# Mutating a minibinder against a bacterial heme-binding protein

The target was a heme-binding protein from Gammaproteobacteria. Its binding site spanned helices and loops, mixing hydrophobic side chains with polar and charged ones.

Target sequence: MARSLMENTMKYPLSLLFLCLLPGIATAVTPSTTHDMNIELATSLAKETLEQCRKLGKNGVVAVVDRGGNPVVILRGDNVGPHNTQAAQRKAYTALSTKTATLQLAKNARATPDTTNLNTVGDLLLLGGGVPVSYQQQVIGALGVAGMGGPEFDEKCALQAIATVLPAR

Starting 65-residue minibinder: GSKYKFEDSYDALEFLYDVLDGEYPADDPEVKKAVKDALAKMNEPQRKAMIEFMKKYAVYRKLLQ

Co-folded model of the target and the binder:
Amino acid sequence: MARSLMENTMKYPLSLLFLCLLPGIATAVTPSTTHDMNIELATSLAKETLEQCRKLGKNGVVAVVDRGGNPVVILRGDNVGPHNTQAAQRKAYTALSTKTATLQLAKNARATPDTTNLNTVGDLLLLGGGVPVSYQQQVIGALGVAGMGGPEFDEKCALQAIATVLPAR
Amino acid sequence: GSKYKFEDSYDALEFLYDVLDGEYPADDPEVKKAVKDALAKMNEPQRKAMIEFMKKYAVYRKLLQ
């Protein structure tokens, strides 16, 4: 086929190609991108949480879970009882699952008759010390803290650690 | 009655964790009574789960006696 005939044919099909390009490319759906907890961040959060509480003379257990609720790091201070190891994991799971700090969740549940039984759901523990970890408006995991002298102290250690380790979240 | 009073299951839960932390004398009959009263504030699934957990460890089992 001569080159000039091909160029004339291409001009006409090019006009048709412009029409065909518009609808086909605008509707593609791509998977979303998420942030997730990793071992380095989890270790930093757990160590800093213990340090924040140690400065207050407190000793306990810290659990860090990822987006899926999998324990990534559990650090238990020496001589801390096994109930606190279990509690830290359950508080982290609760905070992750509800995207709400467990101290606030307990306060809300007590104030609302329809949610007074929420503390009885299997793996949930509505006791202060569980805190979601957010990064760029996504909950990427959670901390759970137990044995630091009460629910408010447990939560304080977690919040101070997050502020230290992940200040630009 | 009891020296220890609980408004709801959340108060009861917090008390139980304080007891497990050793903040109350485990031998004290009033503490053992308070543990039973706190457990009674929980609904049946939560009460069963807490009792089952406490039975795993000798130090906690004595609070159920």

All structures and binding effects were computed rather than measured, and may be mistaken. Each variant was made from and compared with the parent, the best design up to that point. Mutations were always in the binder.

## D8A and L20S

Loop residue D8 formed a salt bridge with target R110, while L20 in helix 1 rested against target H83. Together, D8A and L20S were expected to lower affinity sharply. No reliable binding pose emerged. Losing either the charge pair or the hydrophobic contact could have been responsible.

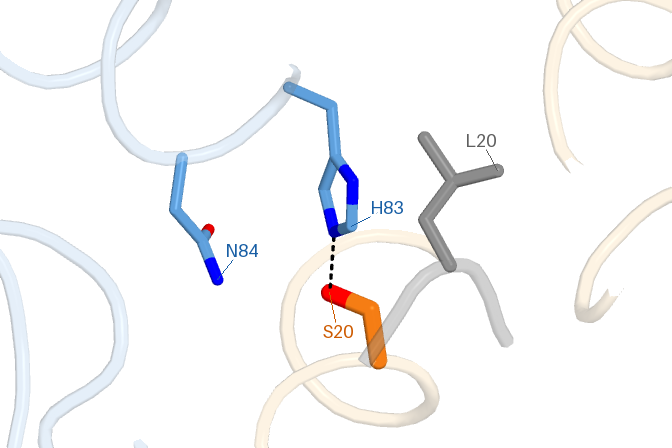
L20S is shown near target H83 and N84, with the old side chain gray, the new one orange and target residues blue. These views use one predicted model apiece and draw its polar contacts as dashes; the discussion ignores those that don't recur across predictions.

## D11E and Q46S

D11 in helix 1 paired with target R110. Q46 in helix 3 hydrogen-bonded to the target backbone at N119 and touched T120. For predicted binding, D11E with Q46S was roughly neutral, and the parent was retained. E11 preserved the salt bridge, while the shorter S46 only grazed its partners. A new contact between binder Y60 and target P82 may have helped compensate.

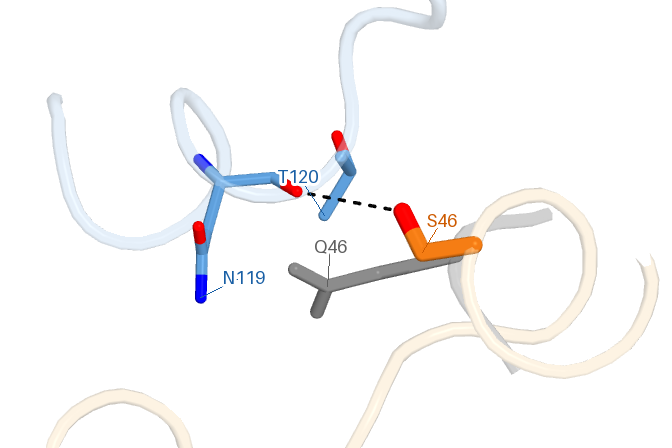
Q46S is shown with target N119 and T120.

## D11N and L20I

This variant removed the charge facing target R110 and reshaped the side chain against target H83. Due to D11N and L20I, the modelled interaction was severely undermined. The binder could not be placed with confidence. Possibly the salt bridge mattered, or isoleucine, which branches closer to the backbone than leucine, fitted poorly.

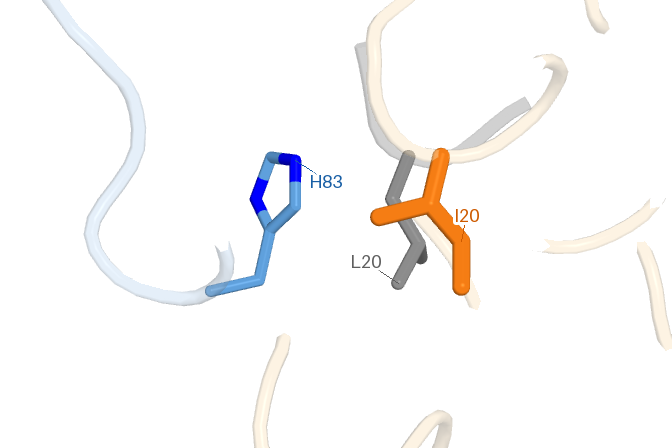
L20I is shown beside target H83.

## D8P and F53V

D8 paired with target R110, and F53 in helix 3 lay against target H83 and Q86. Next to the parent, the D8P/F53V variant was predicted to bind worse. Its pose was uncertain. Proline removes the charge and restricts the backbone, while valine lacks the reach of an aromatic ring, so either might have contributed.

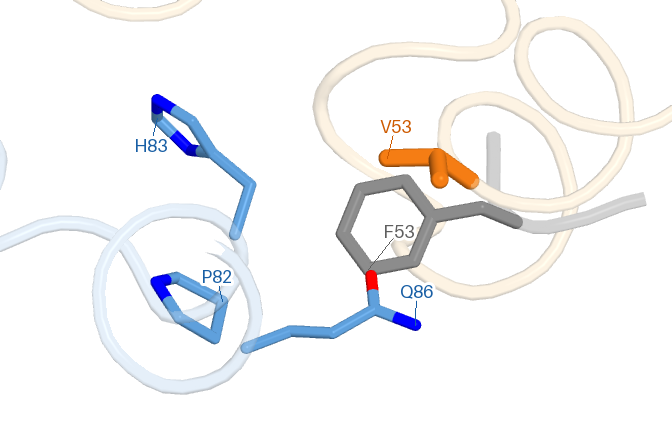
F53V is shown with target P82, H83 and Q86.

## S9D and Y60L

S9 in helix 1 hydrogen-bonded to target N119, while Y60 in helix 4 both touched and hydrogen-bonded to target H83. S9D and Y60L were expected to reduce affinity. Without a dependable model of the complex, the cause could only be guessed: an unsuitable charge at position 9, or the missing ring at position 60.

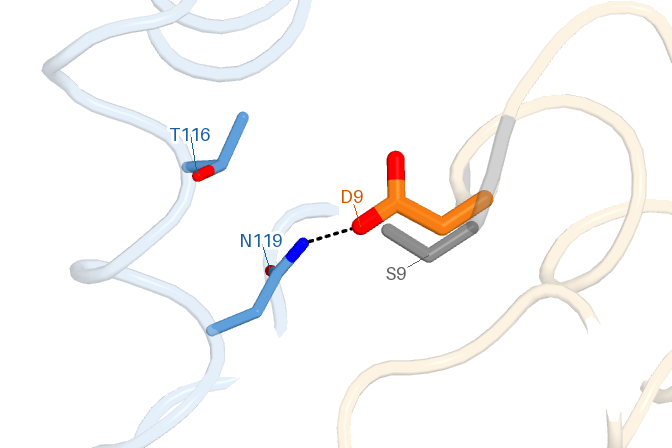
S9D is shown with target T116 and N119.

## L20H and Y57I

Binder L20 and loop residue Y57 contacted neighboring target residues, H83 and P82 respectively. As far as predicted binding went, L20H with Y57I was highly detrimental. No convincing pose was found. A more polar residue at 20 and a smaller one at 57 may have loosened the packing around this patch.

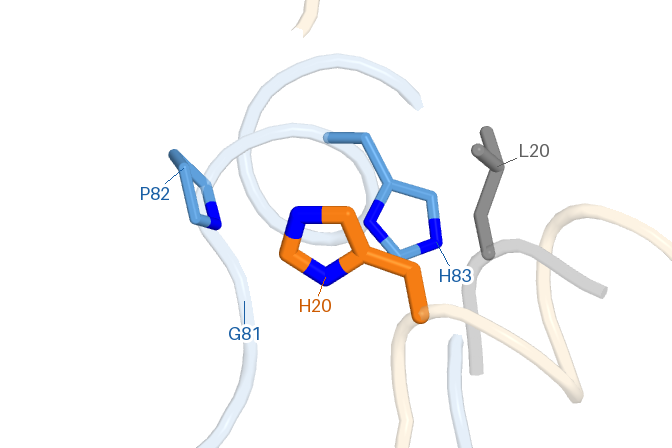
L20H is shown with target G81, P82 and H83.

## Y10Q and L20K

Y10 in helix 1 nestled among target A106, A109, R110, T116, N119 and L126, and hydrogen-bonded to the backbone of T115 and T116. L20 touched target H83. With Y10Q and L20K, the computed interaction was greatly weakened. New contacts could not be assigned. Glutamine probably could not fill the ring's space, though placing a charge at position 20 may also have hurt.

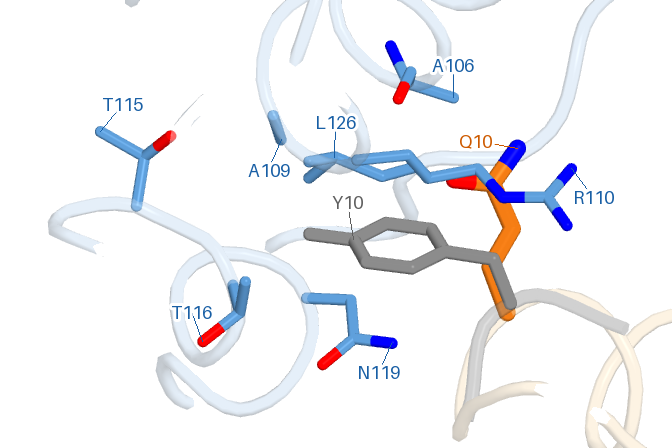
Y10Q is overlaid on the parent's pose among target A106, A109, R110, T115, T116, N119 and L126.

## D8E and D21G

D8 formed its salt bridge with target R110, and D21 in helix 1 hydrogen-bonded to target H83 and N84. Compared with the parent, the D8E/D21G variant was predicted to bind far worse. Its placement was unresolved. Since glutamate keeps the charge, glycine was the likelier cause: it offers no side-chain hydrogen bonds and tends to destabilize helices.

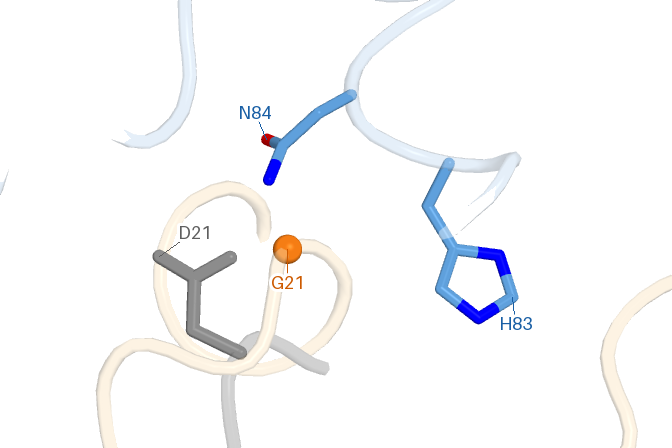
D21G is shown with target H83 and N84.

## A49N and Y60F

A49 in helix 3 had no consistent target contact, whereas Y60 met target H83 through packing and a hydrogen bond. A49N and Y60F were expected to raise affinity, and this variant became the parent. F60 still leaned on H83, suggesting that the hydroxyl was dispensable, and N49 brushed target T120 and G122. Either mutation might have supplied the gain.

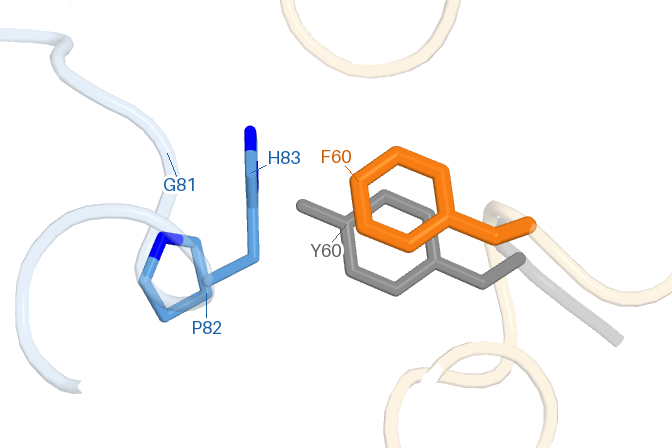
Y60F is shown with target G81, P82 and H83.

## A58P and V59E

Neither A58 nor V59, both in helix 4, made lasting contact with the target. For predicted binding, A58P with V59E was beneficial, and both were carried forward. The new residues also stayed off the interface, so contacts did not explain the result. Proline and glutamate often suit the beginning of a helix and may have steadied the fold.

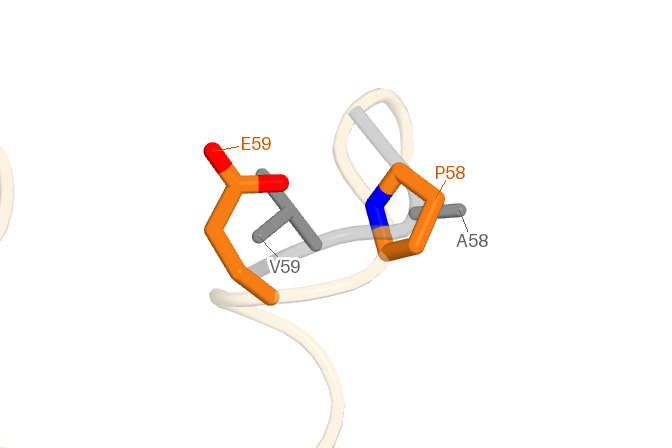
A58P and V59E are shown with no target residue close enough to draw.

## E14F and D21S

E14 in helix 1 lay against target L127 and P151, near the similarly charged E152. D21 hydrogen-bonded to target H83 and N84. Due to E14F and D21S, the predicted interaction was badly undermined. No trustworthy pose remained. Any relief of charge repulsion was perhaps outweighed by the ring's bulk or the loss of aspartate's hydrogen bonds.

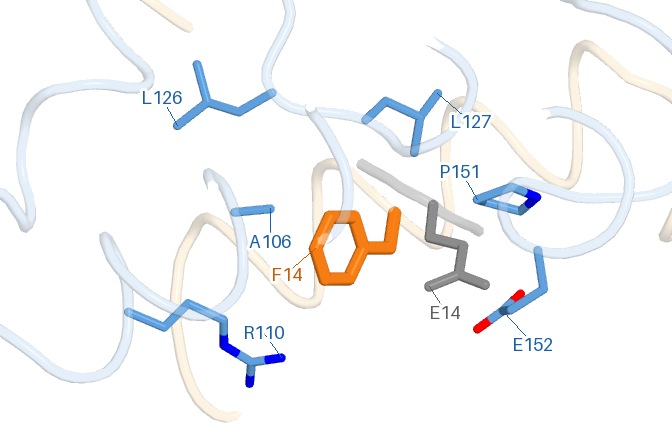
E14F is shown with target residues including L127, P151 and E152.

## E7T and D8S

Loop residues E7 and D8 both formed salt bridges with target R110. Next to the parent, the E7T/D8S variant was predicted to bind less well. Neither replacement held a target contact, and binder Y10 lost its hydrogen bond to the backbone of target T116. Binder E14 picked up a salt bridge with R110, apparently too little to replace the acidic loop.

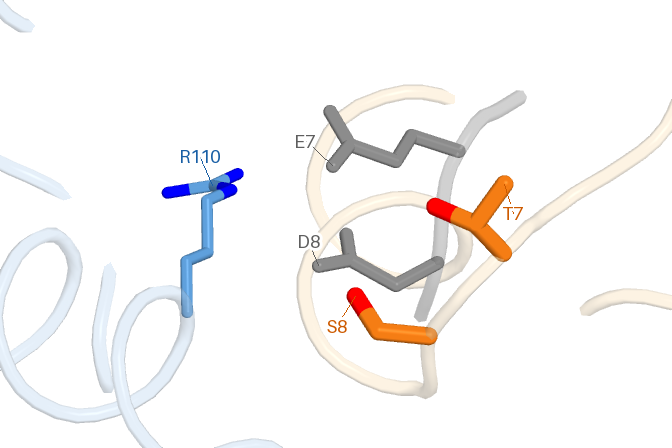
E7T and D8S are shown with target R110.

## A12L and Y17F

In the parent's helix 1, A12 had no persistent target contact, while Y17 touched target L125 and L127. A12L and Y17F were expected to raise affinity greatly, and both entered the parent.

F17 sat against target H83, A87 and L127, while L12 remained off the interface. Binder Q46 gained hydrogen bonds to target N117, N119 and the T116 backbone, although some packing was lost, including binder L13 against target L125. Phenylalanine may have suited the largely hydrophobic patch, and leucine may have stabilized the binder, but their effects were not separated.

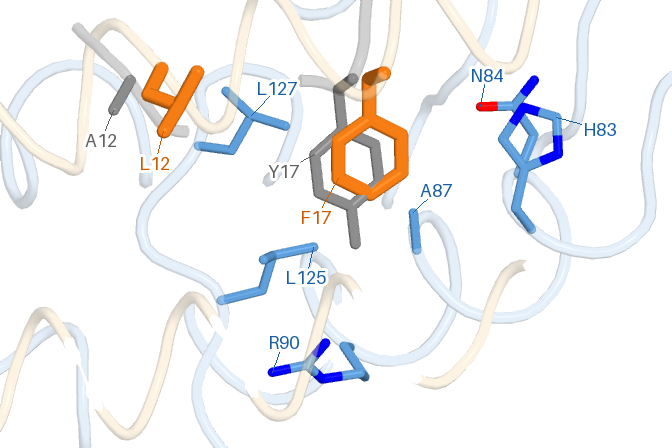
A12L and Y17F are shown with target H83, N84, A87, R90, L125 and L127.

## S9K and N49T

S9 hydrogen-bonded to target N119. By now, binder N49 bonded to that residue's backbone and rested on target T120. In terms of modelled binding, S9K with N49T was strongly detrimental. The binder shifted: K9 met target L118, T49 scarcely reached N119, and binder Y10 gained target A109 but lost A106, N119 and its T116 hydrogen bond. The original polar pair probably helped hold the binder in register.

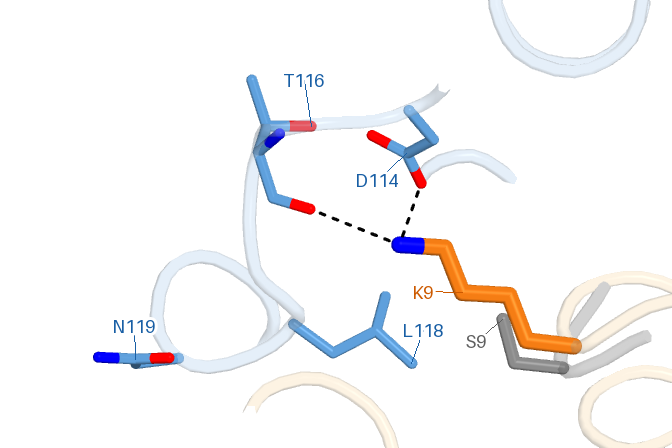
S9K is shown with target D114, T116, L118 and N119.

## E14W and F17D

E14 touched target L127 and P151 near E152, and F17 covered target H83, A87 and L127. With E14W and F17D, the computed interaction was weakened. W14 spread across target L103, L127, P151 and E152, but D17 kept only L127. Putting a charge against a hydrophobic patch plausibly cost more than tryptophan could return.

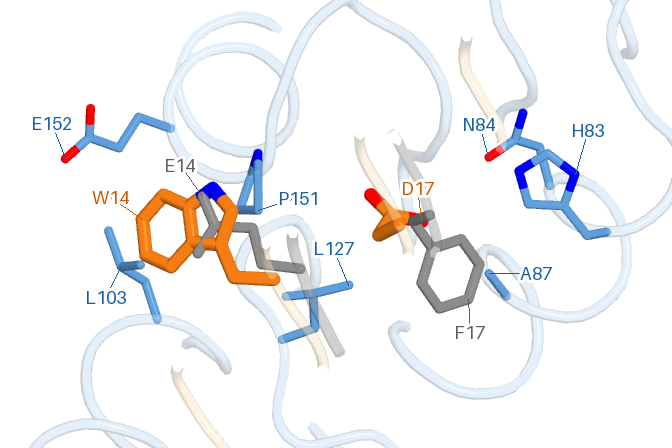
E14W and F17D are shown with target residues including H83, A87, L103, L127 and P151.

## D21G and Q46I

D21 hydrogen-bonded to target H83 and N84, and Q46 to target T116, N117 and N119. Relative to the parent, the D21G/Q46I variant was predicted to bind much worse. The complex could not be modelled reliably. Neither replacement can form side-chain hydrogen bonds, so two separate attachment points were probably compromised.

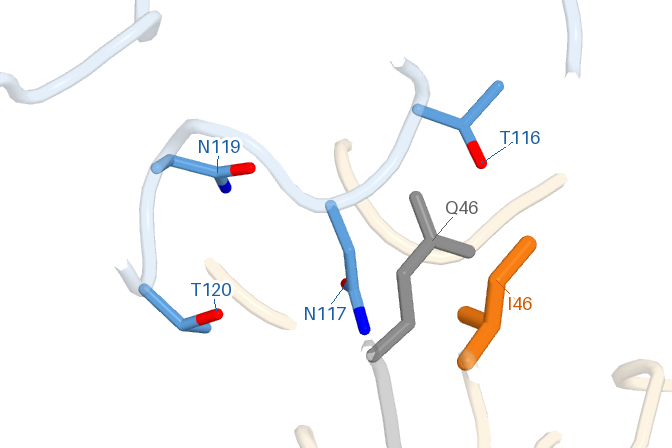
Q46I is shown with target T116, N117, N119 and T120.

## What this target wants from a binder

The best design carried A12L, Y17F, A49N, A58P, V59E and Y60F. It was predicted to bind far better than the starting design, with a confidently modelled interface.

Final sequence: GSKYKFEDSYDLLEFLFDVLDGEYPADDPEVKKAVKDALAKMNEPQRKNMIEFMKKYPEFRKLLQ

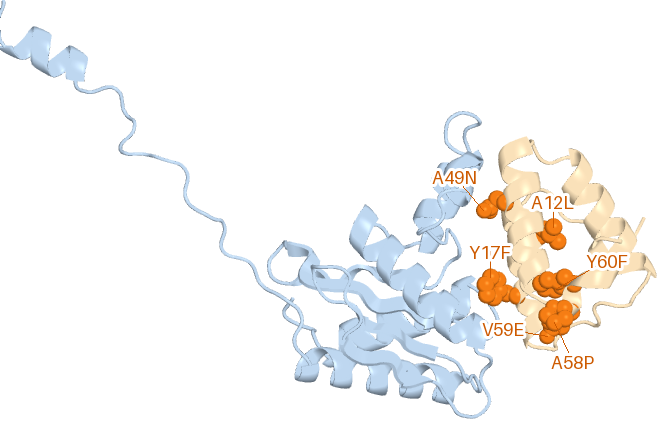
The final complex is shown with the target pale blue, the binder pale orange and the mutated side chains as orange spheres.

The predictions favored a helix 1 presenting tyrosine at 10, packed among target A106, R110, N119 and L126; phenylalanine at 17, against target H83, A87 and L127; and leucine at 20, beside H83. Around these, they favored polar partners: acidic D8 for target R110, D21 for target H83 and N84, and S9, N43, Q46 and N49 for the target stretch from T116 to T120. Binder L12, P58, E59 and F60 accompanied predicted gains, although none made a steady contact in the final complex.

The predictions argued against neutralizing the acidic loop, putting a charge at 9 or 17, or replacing Y10, L20 or D21, and even isoleucine at 20 came with a large expected loss. Because mutations always came in pairs, each of these single-position preferences remained an inference.